# A nanobody against a Streptomyces nucleoside-triphosphatase

The starting design was a 116-residue nanobody (VHH) that sat against helices and loops of a Streptomyces nucleoside-triphosphatase, using both its framework face and its third binding loop, CDR3. All structures and outcomes here are model predictions, and none has been checked by experiment.

Target sequence: MSELALAFCTGNQGKFATAGEHLAPWGIEIEQVPLELDEIQTTSVEEIARHKAHQAFARLHRPLFVEDSGFYIEEFGGWPGPMVKHALEALGPAGLTHLADRTEKRTARFASAAVYVDADGQQHVFADDMRAPGTIAAVPLRGTGQRAWSDLWSVFIPQGADTTLSALPSEEQDRIFAQWRRTSVVAAMGAWLASHLDPHRVKV

Starting nanobody: QLQLVESGGGLVQAGGSLRLSCTASGSTSKMGWFRQGPGKEREFVAYIRRIGGSTYYADSVKGRFTISRDNAKNTLYLQMNSLKSEDTAVYYCAADGLLSPDDIVWGKGTRVTVSS

The predicted pose of the binder on its target:
């Protein structure tokens, strides 16, 4: 009765499934709550996540979390940042790689933030500003399978790799995915919740 | 939440043609098709972008399949010609997922069976 699932305020089913996997080692069950939340105009995924969390708590009045991510090109002052989906919609992967020709180093990175709001409305922030450093490829390179779909994966070369995420062998992709799950901001939130909250106190 | 509904699957003889449709509940930038044959992993077939209409096809279907879309109706089409038994699969409409494979929105699929 008092052990209701933690609300994850997202409309994205893939993010919901992924967060469930990241939190499973801690025994934390989640419920998808697809609220329409405003995203403020800023370059900071942390600021967006905090603002979304505030809106969500005002509507739900119970413990919840939100998550936001962005893709940052250093020589563009961090653009597109949180607006990376819009940038890819407008430009496509080829447009993004061409735009990056204007840079000297092509340096890019991901950043993510999760915000947990407790029953008292207090926010707890988990952020990683240098999640996955790397570079933008000269042209989009795609592999096979469903992991070949994503535009961003076809243009991003992780530090230490010689091709894009999409074009890496599937075993390497799996290793990277597993590492990213273990080190995600959601996993960090899960570890914190497990060490700071009694299971009976993680409730509505 | 974006929803995708496929139609047009069925039984067709080898060498024949079939047209699949997928209607999205709202506008999205990239739509495409995957398929999953018996005992196989889901594999990419084709996509088409909203802006500019650029297309991309898996090598196994180039020249036989044509992807198109009607942006006013949020509807995606796959014209499949010269069908082979190897094309037998459940065909899935896909959308979004620009940033990560985890963000792909999937339809429930429509079955295509190619008989000899």
């Amino acid at each position: 009765m008092s052990e209701l699932a933690l609300a994850f305020c997202t409309g994205n089913q893939g993010k919901f499934a992924t967060a469930g996997e990241h939190l499973a080692p801690w025994g934390i069950e989640i419920e998808q709550v697809p609220l329409e939340l405003d995203e403020i105009q800023t370059t900071s995924v942390e600021e967006i996540a905090r603002h979304k969390a505030h809106q969500a708590f005002a509507r739900l009045h119970r413990p919840l979390f939100v998550e936001d991510s962005g893709f940052y090109i250093e020589e563009f002052g961090g653009w597109p940042g949180p607006m990376v989906k819009h940038a890819l919609e407008a430009l496509g992967p080829a447009g993004l790689t061409h735009l990056a020709d204007r840079t000297e180093k092509r340096t890019a990175r991901f950043a993510s933030a999760a915000v947990y709001v407790d029953a008292d409305g207090q926010q707890h922030v988990f952020a990683d500003d240098m999640r996955a450093p790397g570079t933008i490829a000269a042209v989009p390179l795609r592999g096979t399978g469903q992991r070949a779909w994503s535009d961003l994966w076809s243009v991003f070369i992780p530090q230490g790799a010689d091709t894009t995420l999409s074009a890496l062998p599937s075993e390497e992709q799996d290793r990277i995915f597993a590492q990213w799950r273990r080190t995600s901001v959601v996993a960090a939130m899960g570890a914190w919740l497990a060490s700071h909250l009694d299971p009976h106190r993680v409730k509505v | 939440q974006l929803q995708l509904v496929e139609s047009g699957g069925g039984l067709v003889q080898a060498g024949g043609s079939l047209r699949l449709s997928c209607t999205a509940s709202g506008s999205t930038s990239k739509m495409g098709w995957f398929r999953q044959g018996p005992g196989k992993e889901r594999e990419f077939v084709a996509y088409i972008r909203r802006i500019g209409g650029s297309t991309y096809y898996a090598d196994s279907v180039k020249g036989r399949f044509t992807i198109s879309r009607d942006n006013a109706k949020n509807t995606l089409y796959l014209q499949m010609n010269s069908l082979k038994s190897e094309d037998t699969a459940v065909y899935y409409c896909a959308a979004d997922g620009l940033l990560s494979p985890d963000d792909i929105v999937w339809g429930k699929g429509t079955r295509v069976t190619v008989s000899s």

Numbering runs sequentially along each chain, not by an antibody scheme. Target W149 lay among binder K30, F34, F44, Y47, A94 and I104. Nearby, binder K30 and R49 formed salt bridges with target D151, and binder D96 paired with target K85. In CDR3, L98 and L99 rested against the target helix carrying K85 and L88.

Each candidate was made from, and compared with, the reference, meaning the best design so far. Mutations always refer to the binder.

## Around target W149 and D151

Candidate 1 carried M31→Y/D103→N. M31 had only grazed target W149, while D103 hydrogen-bonded to target N12. The result was a predicted loss, and the starting design stayed the reference. Y31 remained marginal and N103 kept the hydrogen bond, so the contacts did not explain the result. Either the added bulk or the missing charge may have mattered.

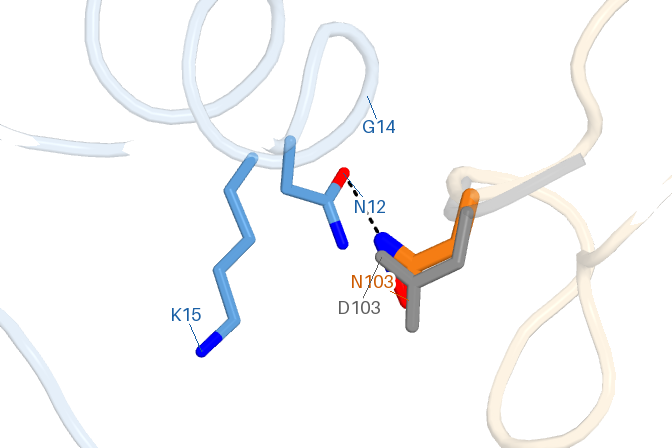
D103→N beside target N12, G14 and K15, with the old side chain gray, the new one orange and target residues blue. Here and below, any dashes link polar atoms that lie close in one sampled model; some don't hold up in repeat predictions, and the text doesn't count them.

Candidate 2 combined M31→Y/S100→P. M31 lay at the fringe of target W149, and the S100 backbone hydrogen-bonded to target S150. A large predicted loss followed. The pose shifted, P100 met target F110, W153 and W180, and binder D96 lost its bonds to target K85 and W149. Proline lacks an amide hydrogen and restricts the backbone, so it may have reshaped CDR3, although Y31 could have contributed.

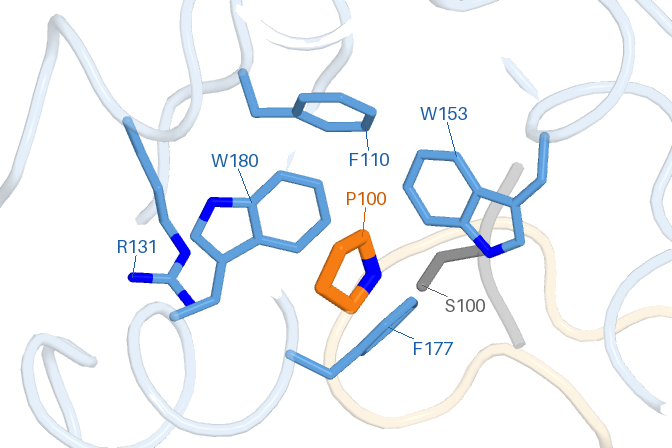
S100→P near target F110, W153 and W180, with the old binder overlaid on the new pose.

In candidate 3, the mutations were K30→L/G32→E. K30 had lain against target W149, hydrogen-bonded to its backbone and paired with target D151, while G32 just brushed W149. This gave a large predicted loss, and the binder could not be placed reliably. Leucine cannot make lysine's polar bonds, and glutamate may have crowded the tryptophan's space.

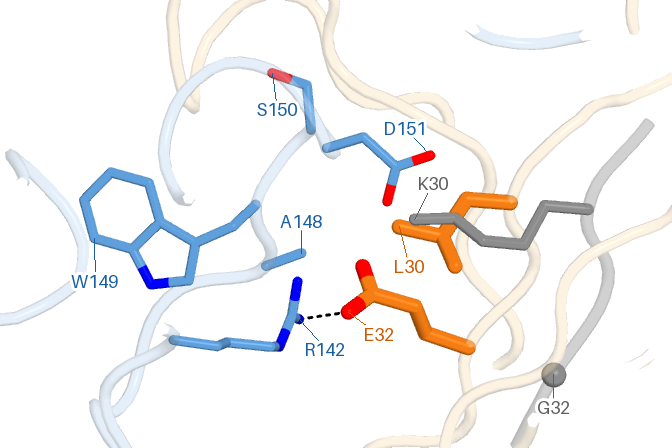
K30→L/G32→E with target R142, W149 and D151.

Candidate 4, K30→Y/R49→L, replaced both partners of target D151, which also hydrogen-bonded to the target backbone at W149 and L88, respectively. The predicted loss was large. No dependable binding mode emerged, perhaps because the target aspartate was left without these positive charges.

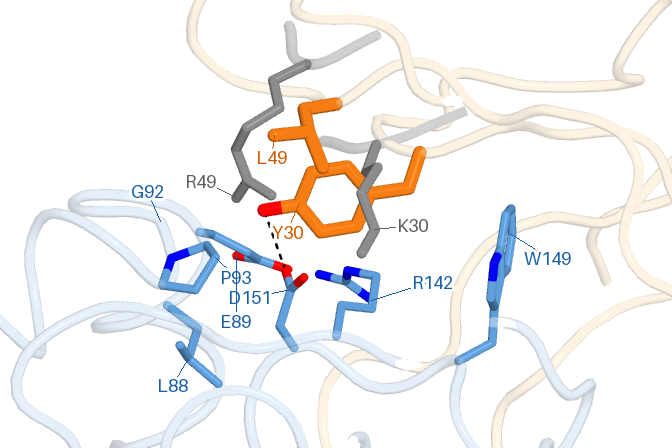
K30→Y/R49→L with target L88, W149 and D151.

## CDR3 and the target helix around K85

Candidate 5 introduced G97→N/L98→V. The G97 backbone had bonded to target S150. L98 touched target L88 and E89 and shared backbone hydrogen bonds with target D151 and L152. The pair produced a predicted loss. In a shifted pose, neither new residue held a steady contact, and binder D96 lost its salt bridge. The shorter, branched valine may have suited the loop less well, but its effect was not isolated.

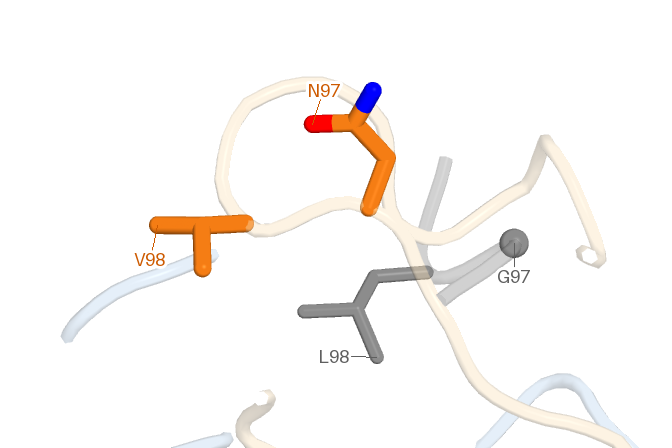
G97→N/L98→V, with the old binder overlaid on the new pose.

Candidate 6 was D96→V/L99→W. D96 had bonded to target K85 and W149, while L99 nestled against target V84, K85 and L152. It registered a large predicted loss. The binder moved, leaving V96 against target W149 and W99 without a stable partner. Valine could not keep the salt bridge, and tryptophan was possibly too large for the leucine's site.

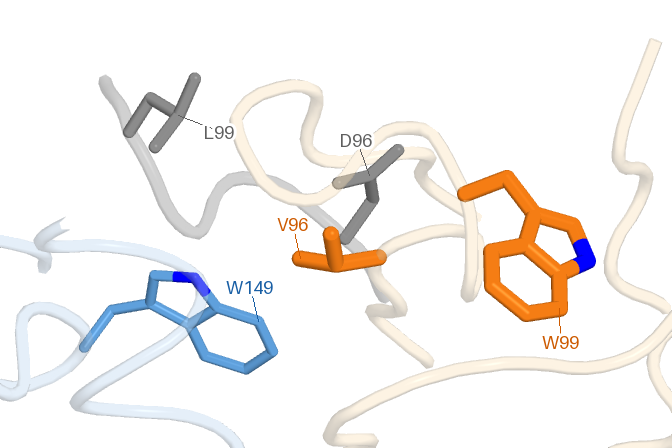
D96→V/L99→W near target W149, with the old binder overlaid on the new pose.

With R49→Y/D96→G, candidate 7 changed the residues paired with target D151 and K85, respectively. The outcome was a large predicted loss. Y49 lay against target P93 and hydrogen-bonded to D151, and G96 kept the backbone bond to target W149, but binder F44 lost touch with that tryptophan. The new contacts apparently did not compensate for the missing salt bridges or a more flexible loop.

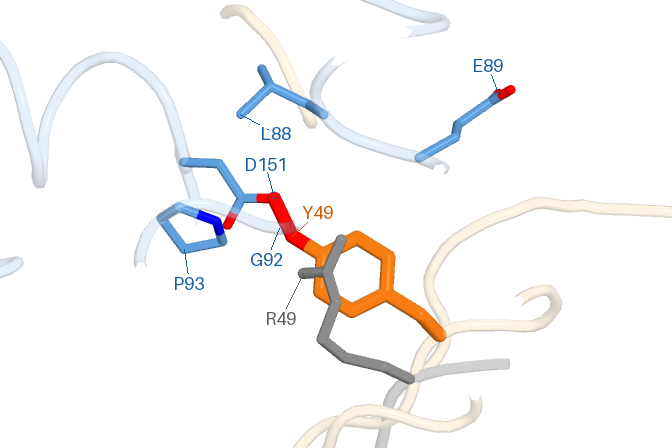
R49→Y with target L88, P93 and D151.

Candidate 8 carried I51→T/I104→F. I51 had skimmed target E89 and A90, and I104 leaned on target W149. A predicted loss resulted. T51 made no lasting contact, while F104 kept W149 and added backbone bonds to target G11 and Q13. The accompanying shift separated binder L98 from target L88, suggesting that the larger ring was accommodated at a cost elsewhere.

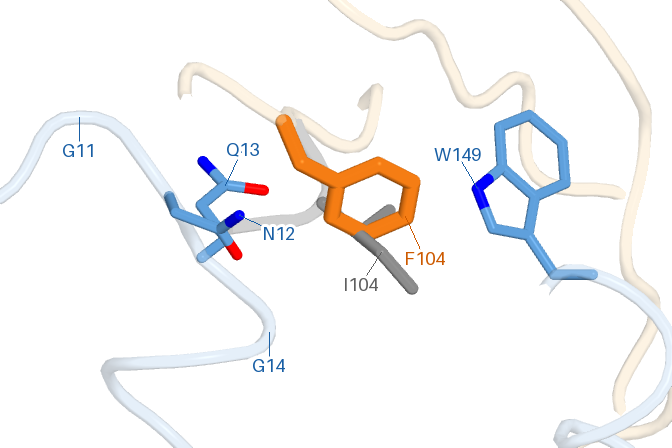
I104→F near target G11, Q13 and W149, with the old binder overlaid on the new pose.

Candidate 9, A95→Y/L98→Y, altered a residue at the edge of target W149 and the leucine resting on target L88 and E89. It showed a large predicted loss. Y95 stayed peripheral. Y98 touched target K85, L88 and E89 but lacked the leucine's backbone bonds to target D151 and L152, and binder S100 lost its bond to target S150. The added bulk may have lifted CDR3 off this stretch.

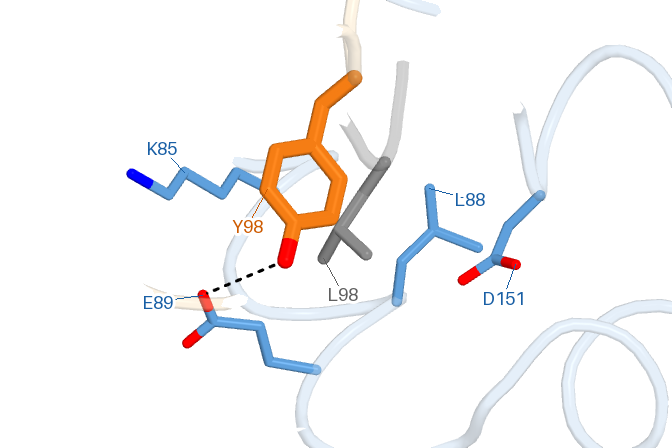
L98→Y with target K85, L88, E89 and D151.

Candidate 10 joined R49→Y/D103→Y. R49 had bonded to target L88 and D151, and D103 to target N12. This was a predicted loss, leaving the starting design as the reference. In a shifted pose, Y49 touched target E89 and hydrogen-bonded to D151, and Y103 met target Q13 and G14. Binder K30 also lost its salt bridge, so poorer charge pairing at target D151 was a plausible cause.

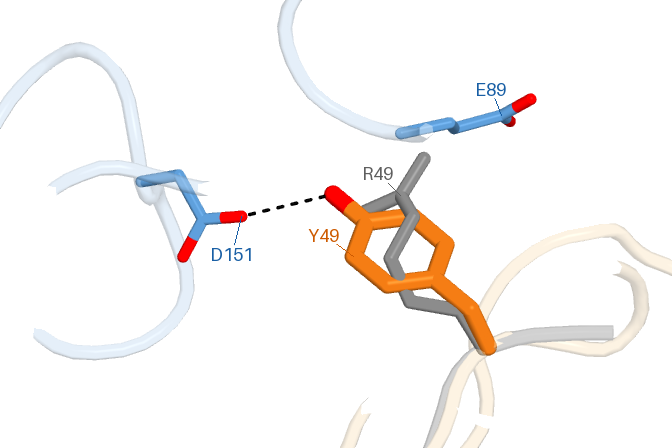
R49→Y near target E89 and D151, with the old binder overlaid on the new pose.

## The framework face near target R142 and P93

Candidate 11 introduced Y47→P/G97→R. Y47 had hydrogen-bonded to target R142 and touched both it and W149, while the G97 backbone bonded to target S150. The pair brought a predicted gain and became the reference.

Neither new residue explained this directly, as P47 scarcely reached target R142 and R97 had no consistent contact. The pose shifted, however, so that binder F44 lay against target R142 and made a backbone bond with target T144, and binder S29 hydrogen-bonded to target E89. The salt bridges of binder R49 and D96 disappeared. Removing the tyrosine ring may have let the target loop settle against F44, though neither mutation could be credited alone.

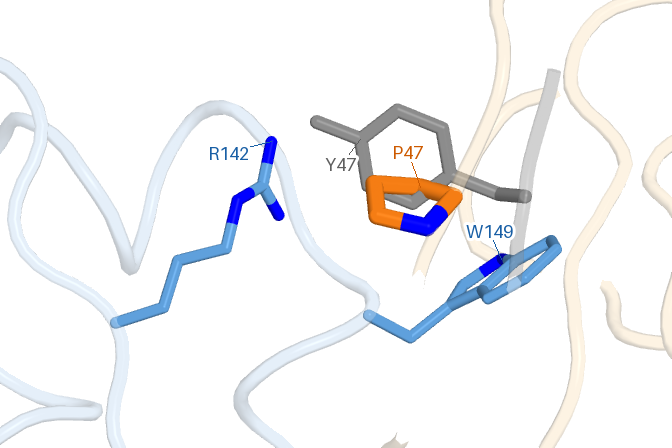
Y47→P with target R142 and W149.

Candidate 12 added R49→F/D103→K to this reference. R49 now hydrogen-bonded to the target backbone at E89 and A90, and D103 did so at Q13 and G14. A large predicted loss ruled it out. The pose changed, with F49 against target P93 and D151 and K103 paired with target E21, while binder L99 left target H86 and E89. The charge reversal may have drawn CDR3 out of place despite the new salt bridge.

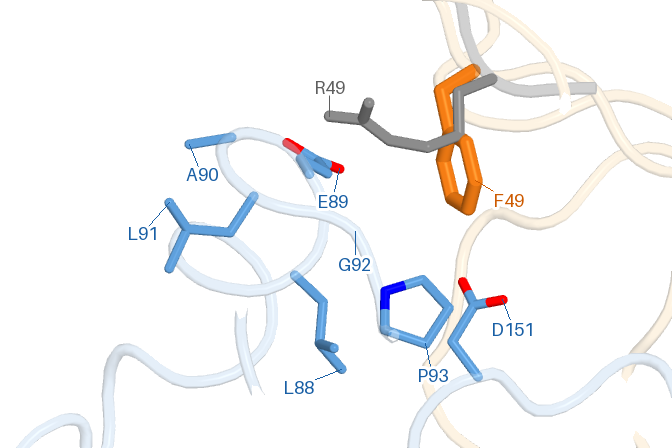
R49→F with target E89, A90, P93 and D151.

In candidate 13, R49→W/Y56→Q replaced the same arginine and a tyrosine that rested on target R142. The model returned a predicted gain, and both mutations were carried forward. W49 lay against target P93 and D151 and hydrogen-bonded to the aspartate. Q56 bonded to target R142 and the P140 backbone, and binder P101 picked up target L88. Tryptophan offers a broad surface with a hydrogen-bond donor, and glutamine can both donate and accept, which probably suited these sites. Tyrosine at 49 had made similar contacts in candidate 7, so the partner mutation and pose likely mattered too.

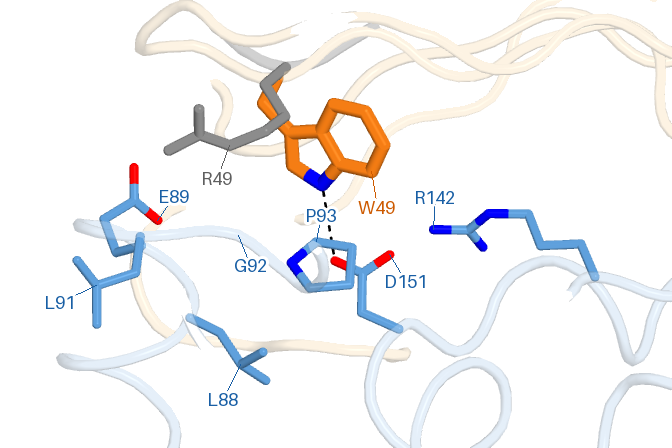
R49→W with target E89, P93, R142 and D151.

## The acidic residues and base of CDR3

Candidate 14 was D96→L/D103→N. In the new reference, D96 touched and hydrogen-bonded to target W149, while D103 touched target N12 and bonded to the Q13 backbone. The predicted loss was large, and no trustworthy placement was found. D103→N had appeared in candidate 1 without such a collapse, which cast suspicion on leucine at 96, although the background differed.

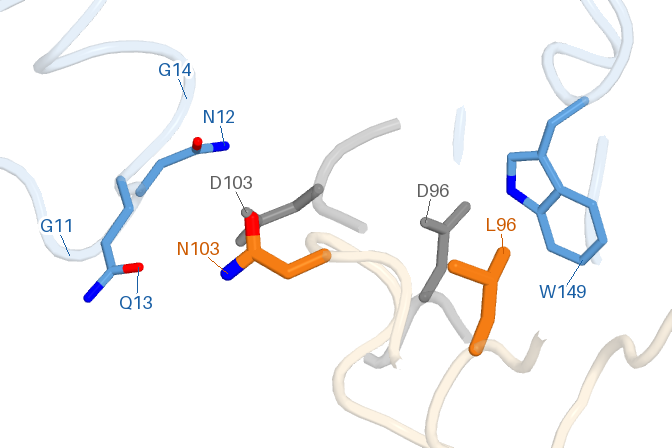
D96→L/D103→N with target N12, Q13 and W149.

Candidate 15 carried D102→S/D103→Q. D102 had hydrogen-bonded to target S150, and D103 to the backbone of target Q13. Together they gave a large predicted loss. S102 only skirted target N12, G14 and K85, and Q103 touched target Q13 without the hydrogen bond. Binder L99 also slipped from target K85 and E89, suggesting that the aspartates helped position the whole loop.

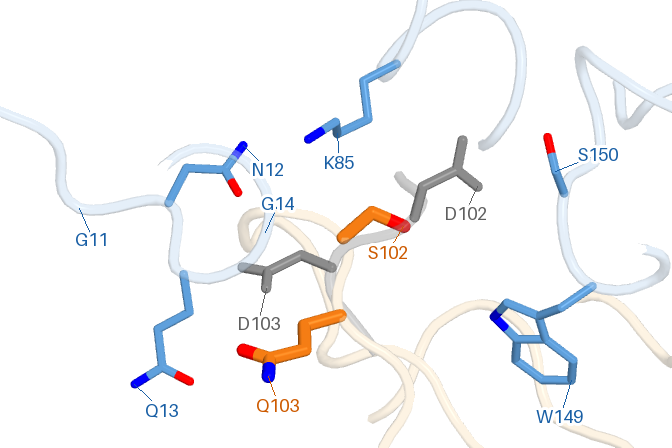
D102→S/D103→Q with target N12, Q13, K85 and S150.

Candidate 16, A94→S/I104→Y, changed residues that both lay against target W149. It came out as a large predicted loss. Both replacements still touched the tryptophan, but binder S29 lost its bond to target E89, and binder L99 left target H86 and E89. Added hydroxyls and bulk may have disturbed the nonpolar seat around W149.

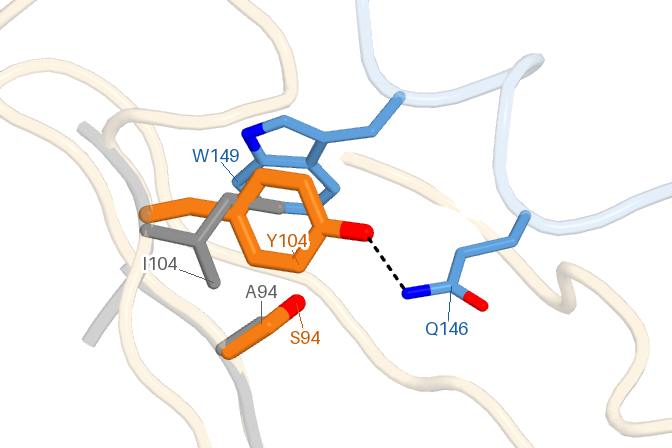
A94→S/I104→Y with target Q146 and W149.

Candidate 17 combined R50→Y/D102→E. R50 had made only glancing contact with target E89, while D102 bonded to target S150. The comparison showed a large predicted loss. Neither new residue engaged the target steadily, and binder P101 came away from target K85 and L88. Glutamate kept the charge, so its extra length may have been the problem, alongside any effect of Y50.

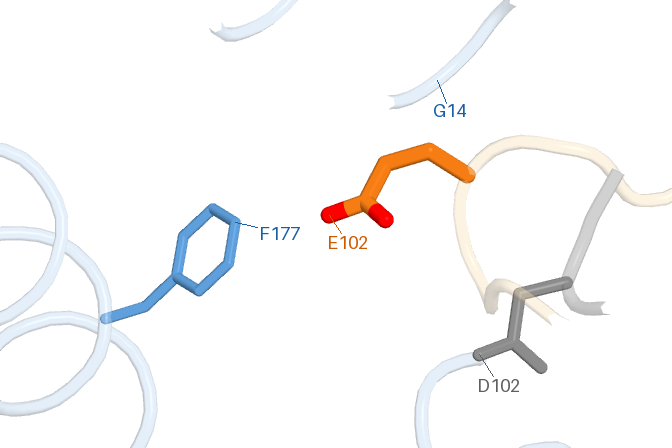
D102→E near target G14 and F177, with the old binder overlaid on the new pose.

Candidate 18 introduced Q56→Y/D102→E. Q56 had bonded to target P140 and R142, and D102 to target S150. A large predicted loss left the reference unchanged. Y56 rested on target R142 without the hydrogen bonds, E102 hardly reached target L88, and binder L99 lost target K85 and H86. This fitted a preference for aspartate at 102, although the reversion at 56 could have shared the blame.

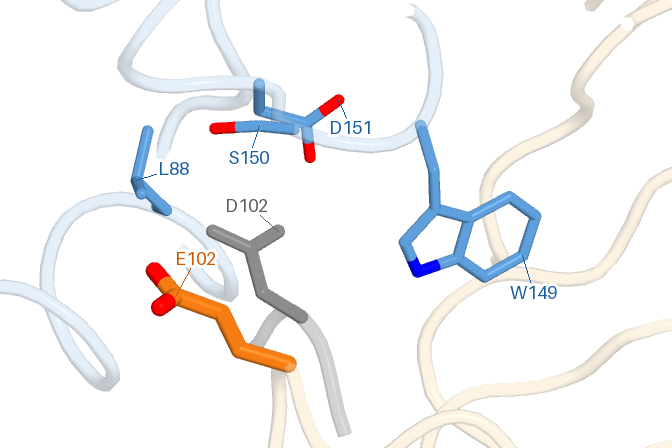
D102→E with target L88, W149, S150 and D151.

## The interface as a whole

The best design was candidate 13, carrying Y47→P/R49→W/Y56→Q/G97→R. It was a predicted gain over the start, with a confidently modelled interface.

Final nanobody: QLQLVESGGGLVQAGGSLRLSCTASGSTSKMGWFRQGPGKEREFVAPIWRIGGSTQYADSVKGRFTISRDNAKNTLYLQMNSLKSEDTAVYYCAADRLLSPDDIVWGKGTRVTVSS

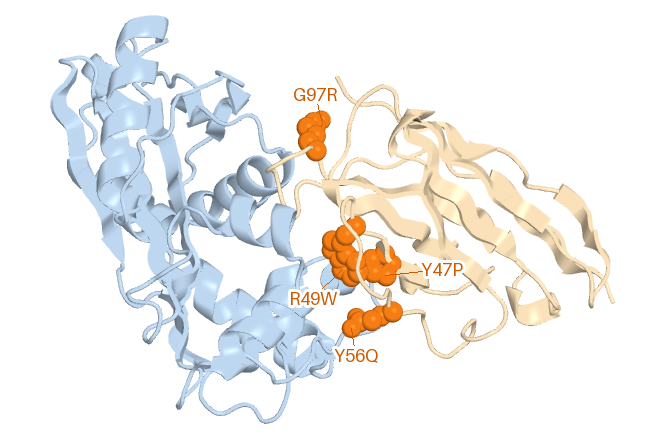
The final complex, with the target pale blue, the binder pale orange and side chains that differ from the start as orange spheres.

Because mutations came in pairs, preferences at single positions remain inferences. The predictions favored a largely nonpolar seat for target W149, built from binder F34, F44, A94 and I104, with binder W106 against target Q146. Target D151 was best served by a positive charge at binder 30 and an aromatic hydrogen-bond donor, tryptophan, at 49. The latter arrived with binder Q56, whose amide suited target P140 and R142. Binder P47 and R97 were favored together, apparently through the pose they allowed.

In CDR3, the predictions favored compact nonpolar L99 and P101 against the target's K85 helix, with short acidic side chains at binder 96, 102 and 103, facing target W149, S150 and N12/Q13, respectively. They argued against replacing those aspartates, even conservatively at 102 or 103, against removing binder K30, and against proline at binder 100 or bulky aromatics at 98, 99 and 104.